The starting design is a nanobody against a DNA-binding protein from Gammaproteobacteria, and it sits on a largely helical surface, touching it with all three CDRs and a little framework.

Target: MSIDDEIRAHLERLGVVPLLGGLIPESVTAELLGYAPSYLRRLAAAGQPPLPYVRRGNRRFYKVDDIRRFATETVG

Starting nanobody: QVQLVESGGGLVQPGGSLRLSCVDSRSSSIFSERNWYRQAPGKERELVAALFLARSPTYADSVKGRFTISRDNAKNTVYLQMRDLKPEDTAVYYCNLENVLTGVRSPWGQGTQVTVSS

Modelled complex:
Amino acid sequence: MSIDDEIRAHLERLGVVPLLGGLIPESVTAELLGYAPSYLRRLAAAGQPPLPYVRRGNRRFYKVDDIRRFATETVG
Amino acid sequence: QVQLVESGGGLVQPGGSLRLSCVDSRSSSIFSERNWYRQAPGKERELVAALFLARSPTYADSVKGRFTISRDNAKNTVYLQMRDLKPEDTAVYYCNLENVLTGVRSPWGQGTQVTVSS
């Protein structure tokens, strides 16, 4: 089972459907990665996000492709 | 908050089989390594088997060929299938998650006792 399959299965369990472009909300991204709910928000506010995000208004979204890349680079 | 619950232990004769289960009542991160450890009386806890994503599982040399780690993501359950059990396998078995991104390890549960004795 690939990392993509794991991400997709997890999103299905959460009832989350990615937006156009594969975008998922910051809180869902934190849960997927195993971070505390506010972790990504605090790092983004400090100018040190661990992976890229897209801003839509006051909300941050993360691309599934970027999450996969982050995981691949981190776990080796 | 989250505590893993081990089950499936018991008393068996040498050569017997058991399947241990470990249920995580919450969805864990996909980046958690699923581990089985054991601790015999008077000894330190030792890693028995580890499973991460689609990688080949790793095993302690003493259990290779006899034990199999697997998982069922739909049930948030990790298994340890033990075959050809020996007296030296007698221990309390613990499951544990370690997030490889954060280094955070789940709390240890109560474990499940496996006793191999004639």

Numbering is sequential along each chain, with no antibody scheme. CDR1 lies against the target's His10, Leu32 and Leu33, CDR2 reaches Ile3 and Val75, and CDR3 covers Leu33, Tyr35 and Phe70. The nanobody's framework Arg71 forms a salt bridge with the target's Glu6. All structures and binding outcomes here come from a prediction model, not from experiments. Each mutant is built on and compared with the best design so far, which I call the reference.

F52Q replaces Phe52 in CDR2, which rests against the target's Val75. Computed binding stays about level, so the reference stands. Gln52 finds no lasting partner, while the backbone of CDR1 picks up hydrogen bonds to the target's His10. The contact with Val75 seems dispensable.

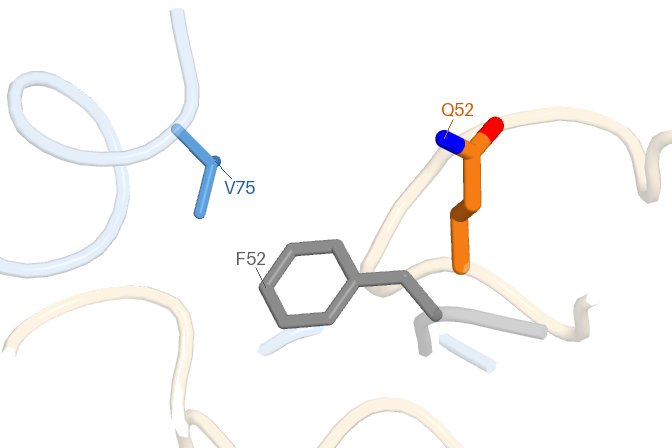
F52Q beside the target's Val75, with the old side chain gray, the new one orange and target residues blue. These views use one predicted model apiece and draw its polar contacts as dashes; only those that persist from model to model count as bonds in the text.

F52K puts a positive charge in place of the same ring next to Val75. Again the modelled interface is essentially unchanged, and Phe52 stays. Lys52 makes no consistent contact either, which suggests that this position contributes little.

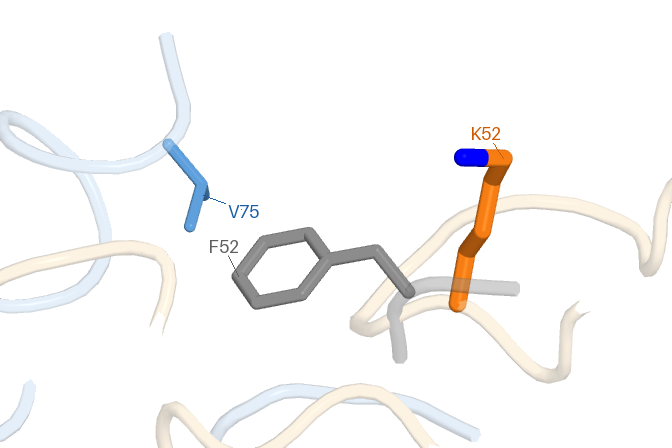
F52K with the target's Val75.

S29K lengthens Ser29 in CDR1, which hydrogen-bonds to the backbone of the target's Leu32 and Leu33. Computed binding goes down, and the model cannot place the nanobody with confidence. Lysine is probably too long for a spot so close to the target's main chain.

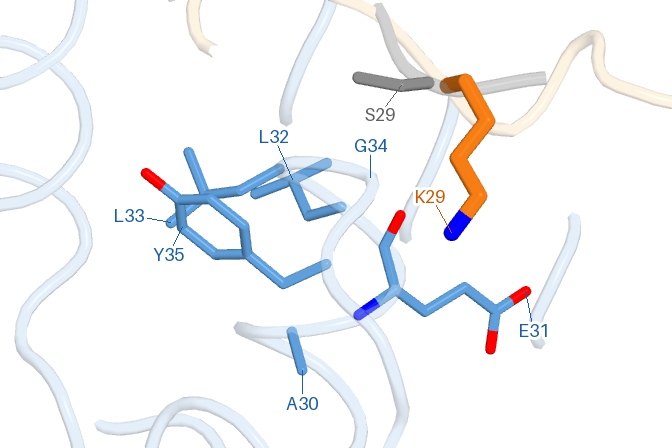
S29K overlaid on the reference pose, by target residues Ala30 to Tyr35.

I30W enlarges Ile30 in CDR1, which nestles among the target's Glu6, Ile7, His10 and Leu32. The modelled interface deteriorates. No reliable pose emerges, and my guess is that an indole cannot fit a space already enclosed by that many neighbours.

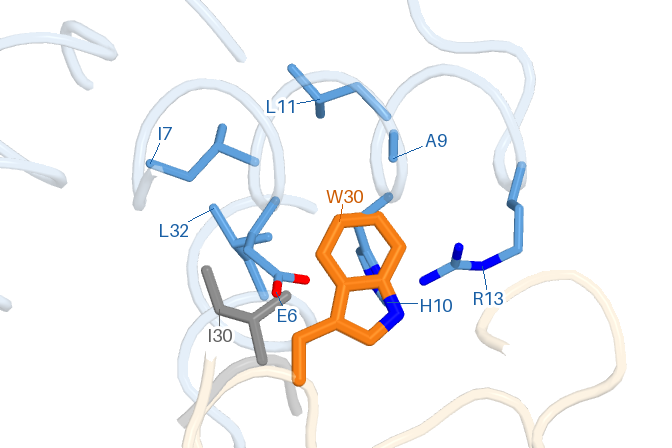
I30W overlaid on the reference pose, with the target's Glu6, Ile7, His10 and Leu32.

N99D changes Asn99 in CDR3, a hydrogen-bond partner of the target's Leu33 backbone. Computed binding drops, leaving the pose uncertain. The asparagine amide can donate a hydrogen to a backbone carbonyl, whereas charged aspartate cannot, which may explain why such a similar shape does not substitute.

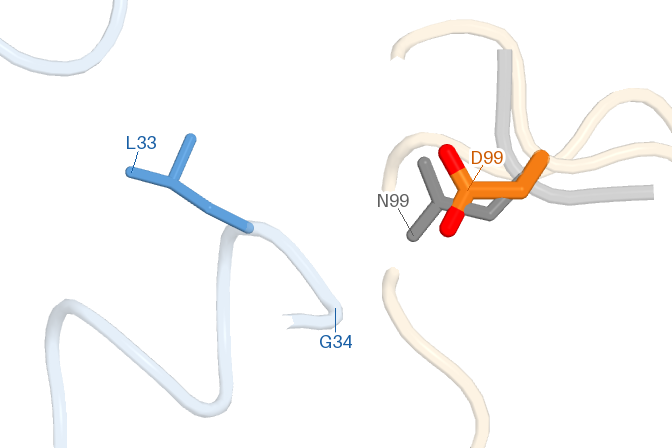
N99D near the target's Leu33 and Gly34.

F31E swaps an acid for Phe31 in CDR1, whose ring lies on the target's Leu32, Leu33 and Ala71. With this mutation the modelled interface deteriorates, and no arrangement is convincing. A carboxylate would likely give up its water on this hydrophobic patch and get little in return.

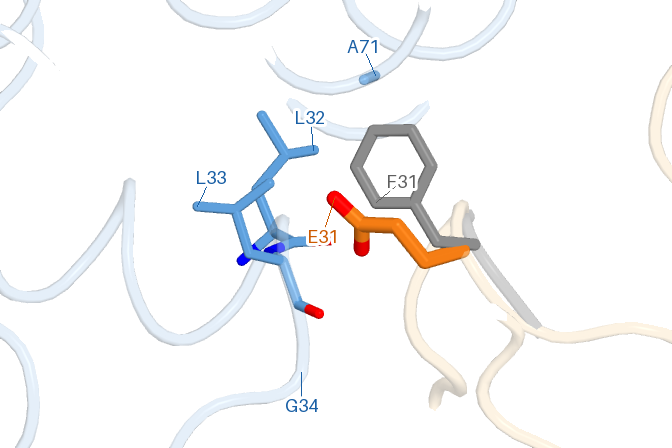
F31E overlaid on the reference pose, facing the target's Leu32, Leu33 and Ala71.

S28R alters Ser28 in CDR1, which only grazes the target's His10. Computed binding goes up, and this mutant becomes the reference. Arg28 lies along the target's Glu31 and forms a salt bridge with it, while its backbone hydrogen-bonds to His10. The backbone of the nanobody's Ala54 also gains a hydrogen bond to the target's Glu6. Arginine plausibly helps by reaching an acid that serine is too short to use.

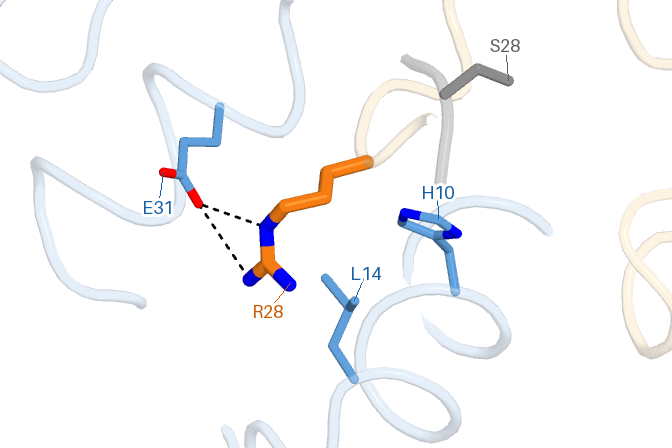
S28R with the target's His10, Leu14 and Glu31.

A54I adds bulk at Ala54 in CDR2, whose contact is that backbone hydrogen bond to Glu6. The modelled interface improves, so Ile54 joins Arg28 in the reference. It packs against the target's Ser2, Ile3 and Glu6, apparently covering surface near the N-terminus that a methyl group leaves open.

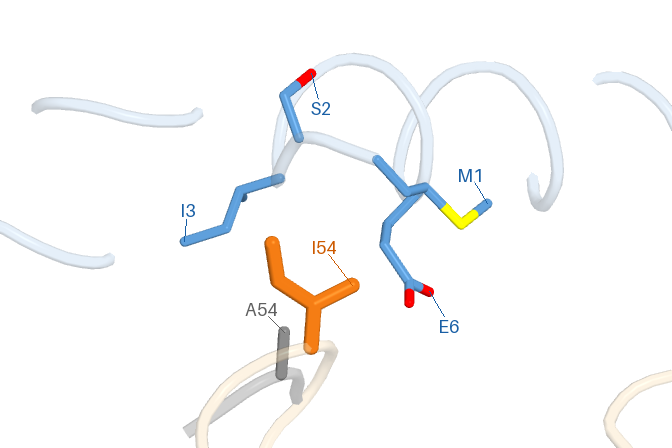
A54I with the target's Met1, Ser2, Ile3 and Glu6.

S29G removes the side chain of Ser29, which in this reference hydrogen-bonds to the target's Leu32 backbone. Computed binding falls sharply. Gly29 merely brushes the target's Glu31, Leu32 and Gly34, and neighbouring Arg28 loses both its salt bridge and its hydrogen bond. Without the hydroxyl, and with glycine's extra flexibility, the loop may no longer hold its shape.

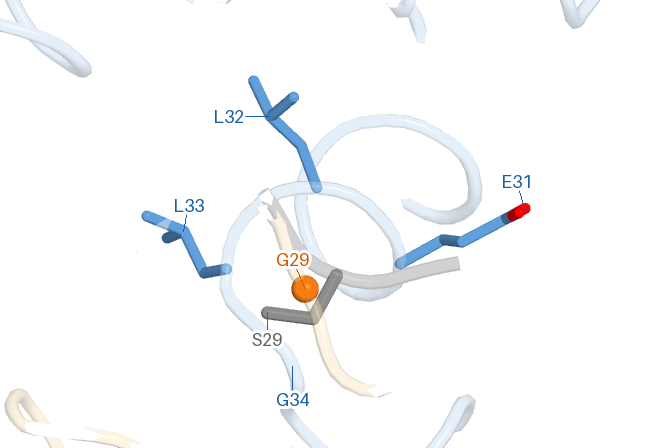
S29G alongside target residues Glu31 to Gly34.

L53H puts an imidazole at Leu53 in CDR2, which leans on the target's Ile3. The modelled interface deteriorates badly, and the model settles on no trustworthy pose. A flat, polar ring is presumably a poor partner for that aliphatic side chain.

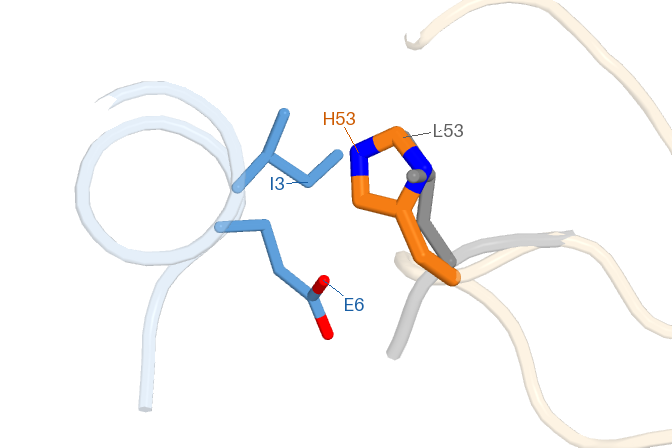
L53H overlaid on the reference pose, next to the target's Ile3 and Glu6.

V100M extends Val100 in CDR3, which touches the target's Val75. Computed binding hardly moves, and the reference keeps valine. Met100 meets the same Val75 and nothing more, so the extra length appears to buy nothing.

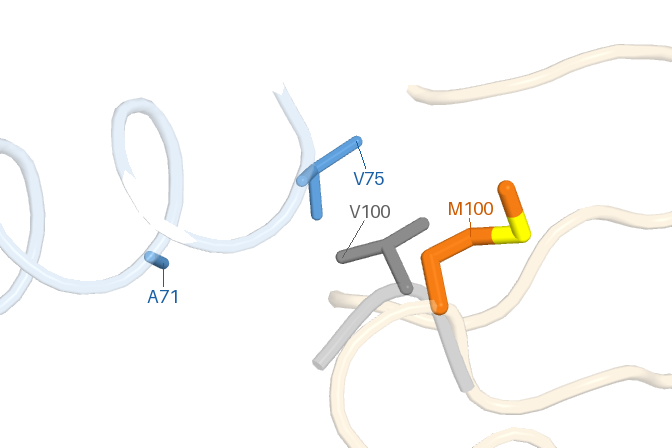
V100M with the target's Ala71 and Val75.

S29W trades Ser29, and its hydrogen bond to the target's Leu32 backbone, for a large aromatic. The result is a steep drop in computed binding. Despite its size, Trp29 only skims the target's His10, Glu31, Leu32 and Gly34, and the nanobody's Ile30 loses touch with Glu6. Since lysine, glycine and tryptophan all do worse, the position seems to need both small size and a short-range hydrogen-bonding group.

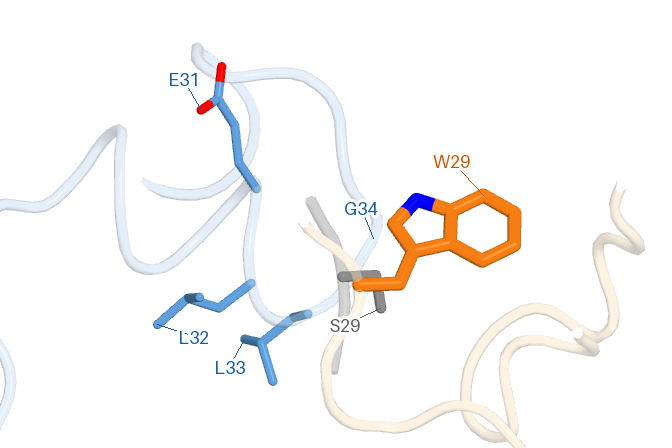
S29W alongside target residues Glu31 to Gly34.

F31H substitutes a smaller ring for Phe31, which now contacts the target's Ile7, Leu32, Leu33, Ile67 and Ala71. Computed binding goes down a long way, with no dependable pose. Taken with the glutamate mutant, this suggests that the patch needs a large nonpolar side chain and that aromaticity alone is insufficient.

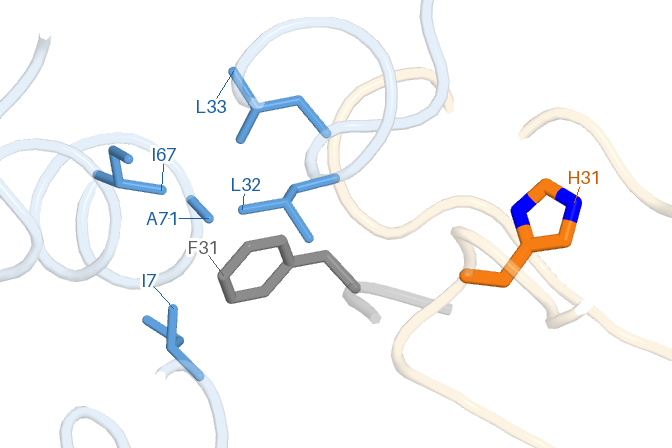
F31H overlaid on the reference pose, among the target's Ile7, Leu32, Leu33, Ile67 and Ala71.

I54Y brings tyrosine to the site where Ile54 meets the target's Ser2, Ile3 and Glu6. The modelled interface deteriorates markedly. Tyr54 keeps only the contact with Ile3. Alanine seems too small here and tyrosine too long and rigid, with isoleucine fitting between them.

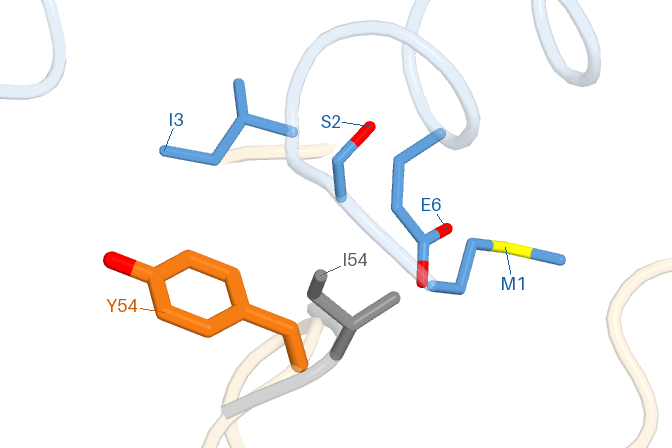
I54Y with the target's Met1, Ser2, Ile3 and Glu6.

L101V shortens Leu101 in CDR3, which packs against the target's Leu33, Tyr35, Phe70 and Ala71. Up goes computed binding, and the mutation is carried into the reference. Val101 retains all of those partners except Phe70, and the nanobody's Val100 leaves the target's Val75. The contacts do not explain the gain, though a compact side chain might let the loop settle more easily.

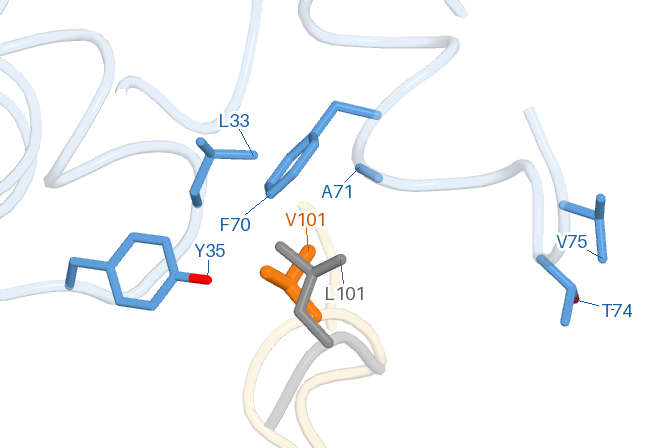
L101V with the target's Leu33, Tyr35, Phe70 and Ala71.

L53I moves the branch point of Leu53, which in this reference touches the target's Ile3 and Glu6. Computed binding goes down substantially. Ile53 holds only Ile3, the adjacent Ile54 loses the target's Met1 and Glu6, and Phe31 loses the target's Thr72. Branching next to the backbone may shift CDR2. As histidine also does poorly, leucine's shape probably matters as well as its hydrophobicity.

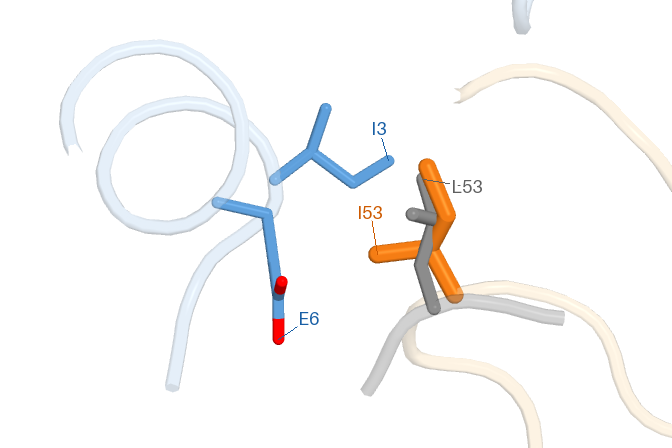
L53I next to the target's Ile3 and Glu6.

The best design overall carries S28R, A54I and L101V. Its computed binding is far above that of the start, and its interface is predicted with confidence.

Final nanobody: QVQLVESGGGLVQPGGSLRLSCVDSRSRSIFSERNWYRQAPGKERELVAALFLIRSPTYADSVKGRFTISRDNAKNTVYLQMRDLKPEDTAVYYCNLENVVTGVRSPWGQGTQVTVSS

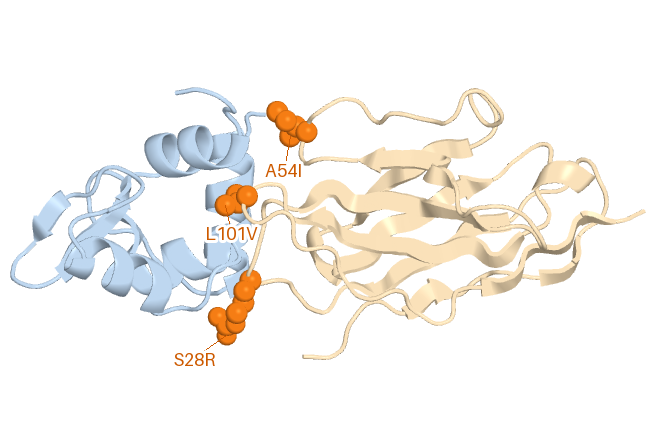
The final complex, with the target pale blue, the nanobody pale orange and the mutated side chains as orange spheres.

For this target, the predictions favor a hydrophobic centre on the binder: Phe31 on the patch formed by the target's Ile7, Leu32, Leu33, Ile67 and Ala71, with Ile30 beside it against Ile7 and His10. They also favor medium-sized aliphatic side chains on either side, namely Leu53 and Ile54 at the target's N-terminus and a compact Val101 against its Leu33 and Tyr35.

Around that centre, the modelled interface pairs the binder's Arg28 and Arg71 with the target's Glu31 and Glu6, although Arg71 is never varied. It prefers a neutral Asn99 bonding to the target's Leu33 backbone, and a small polar Ser29, even though that serine is not among the final design's main contacts. Binder positions 52 and 100 tolerate the substitutions tried. The changes predicted to weaken binding, and so the ones to avoid, are polar or charged residues at 31, big aromatics at 29, 30 or 54, lysine or glycine at 29, an acid at 99, and histidine or even isoleucine at 53.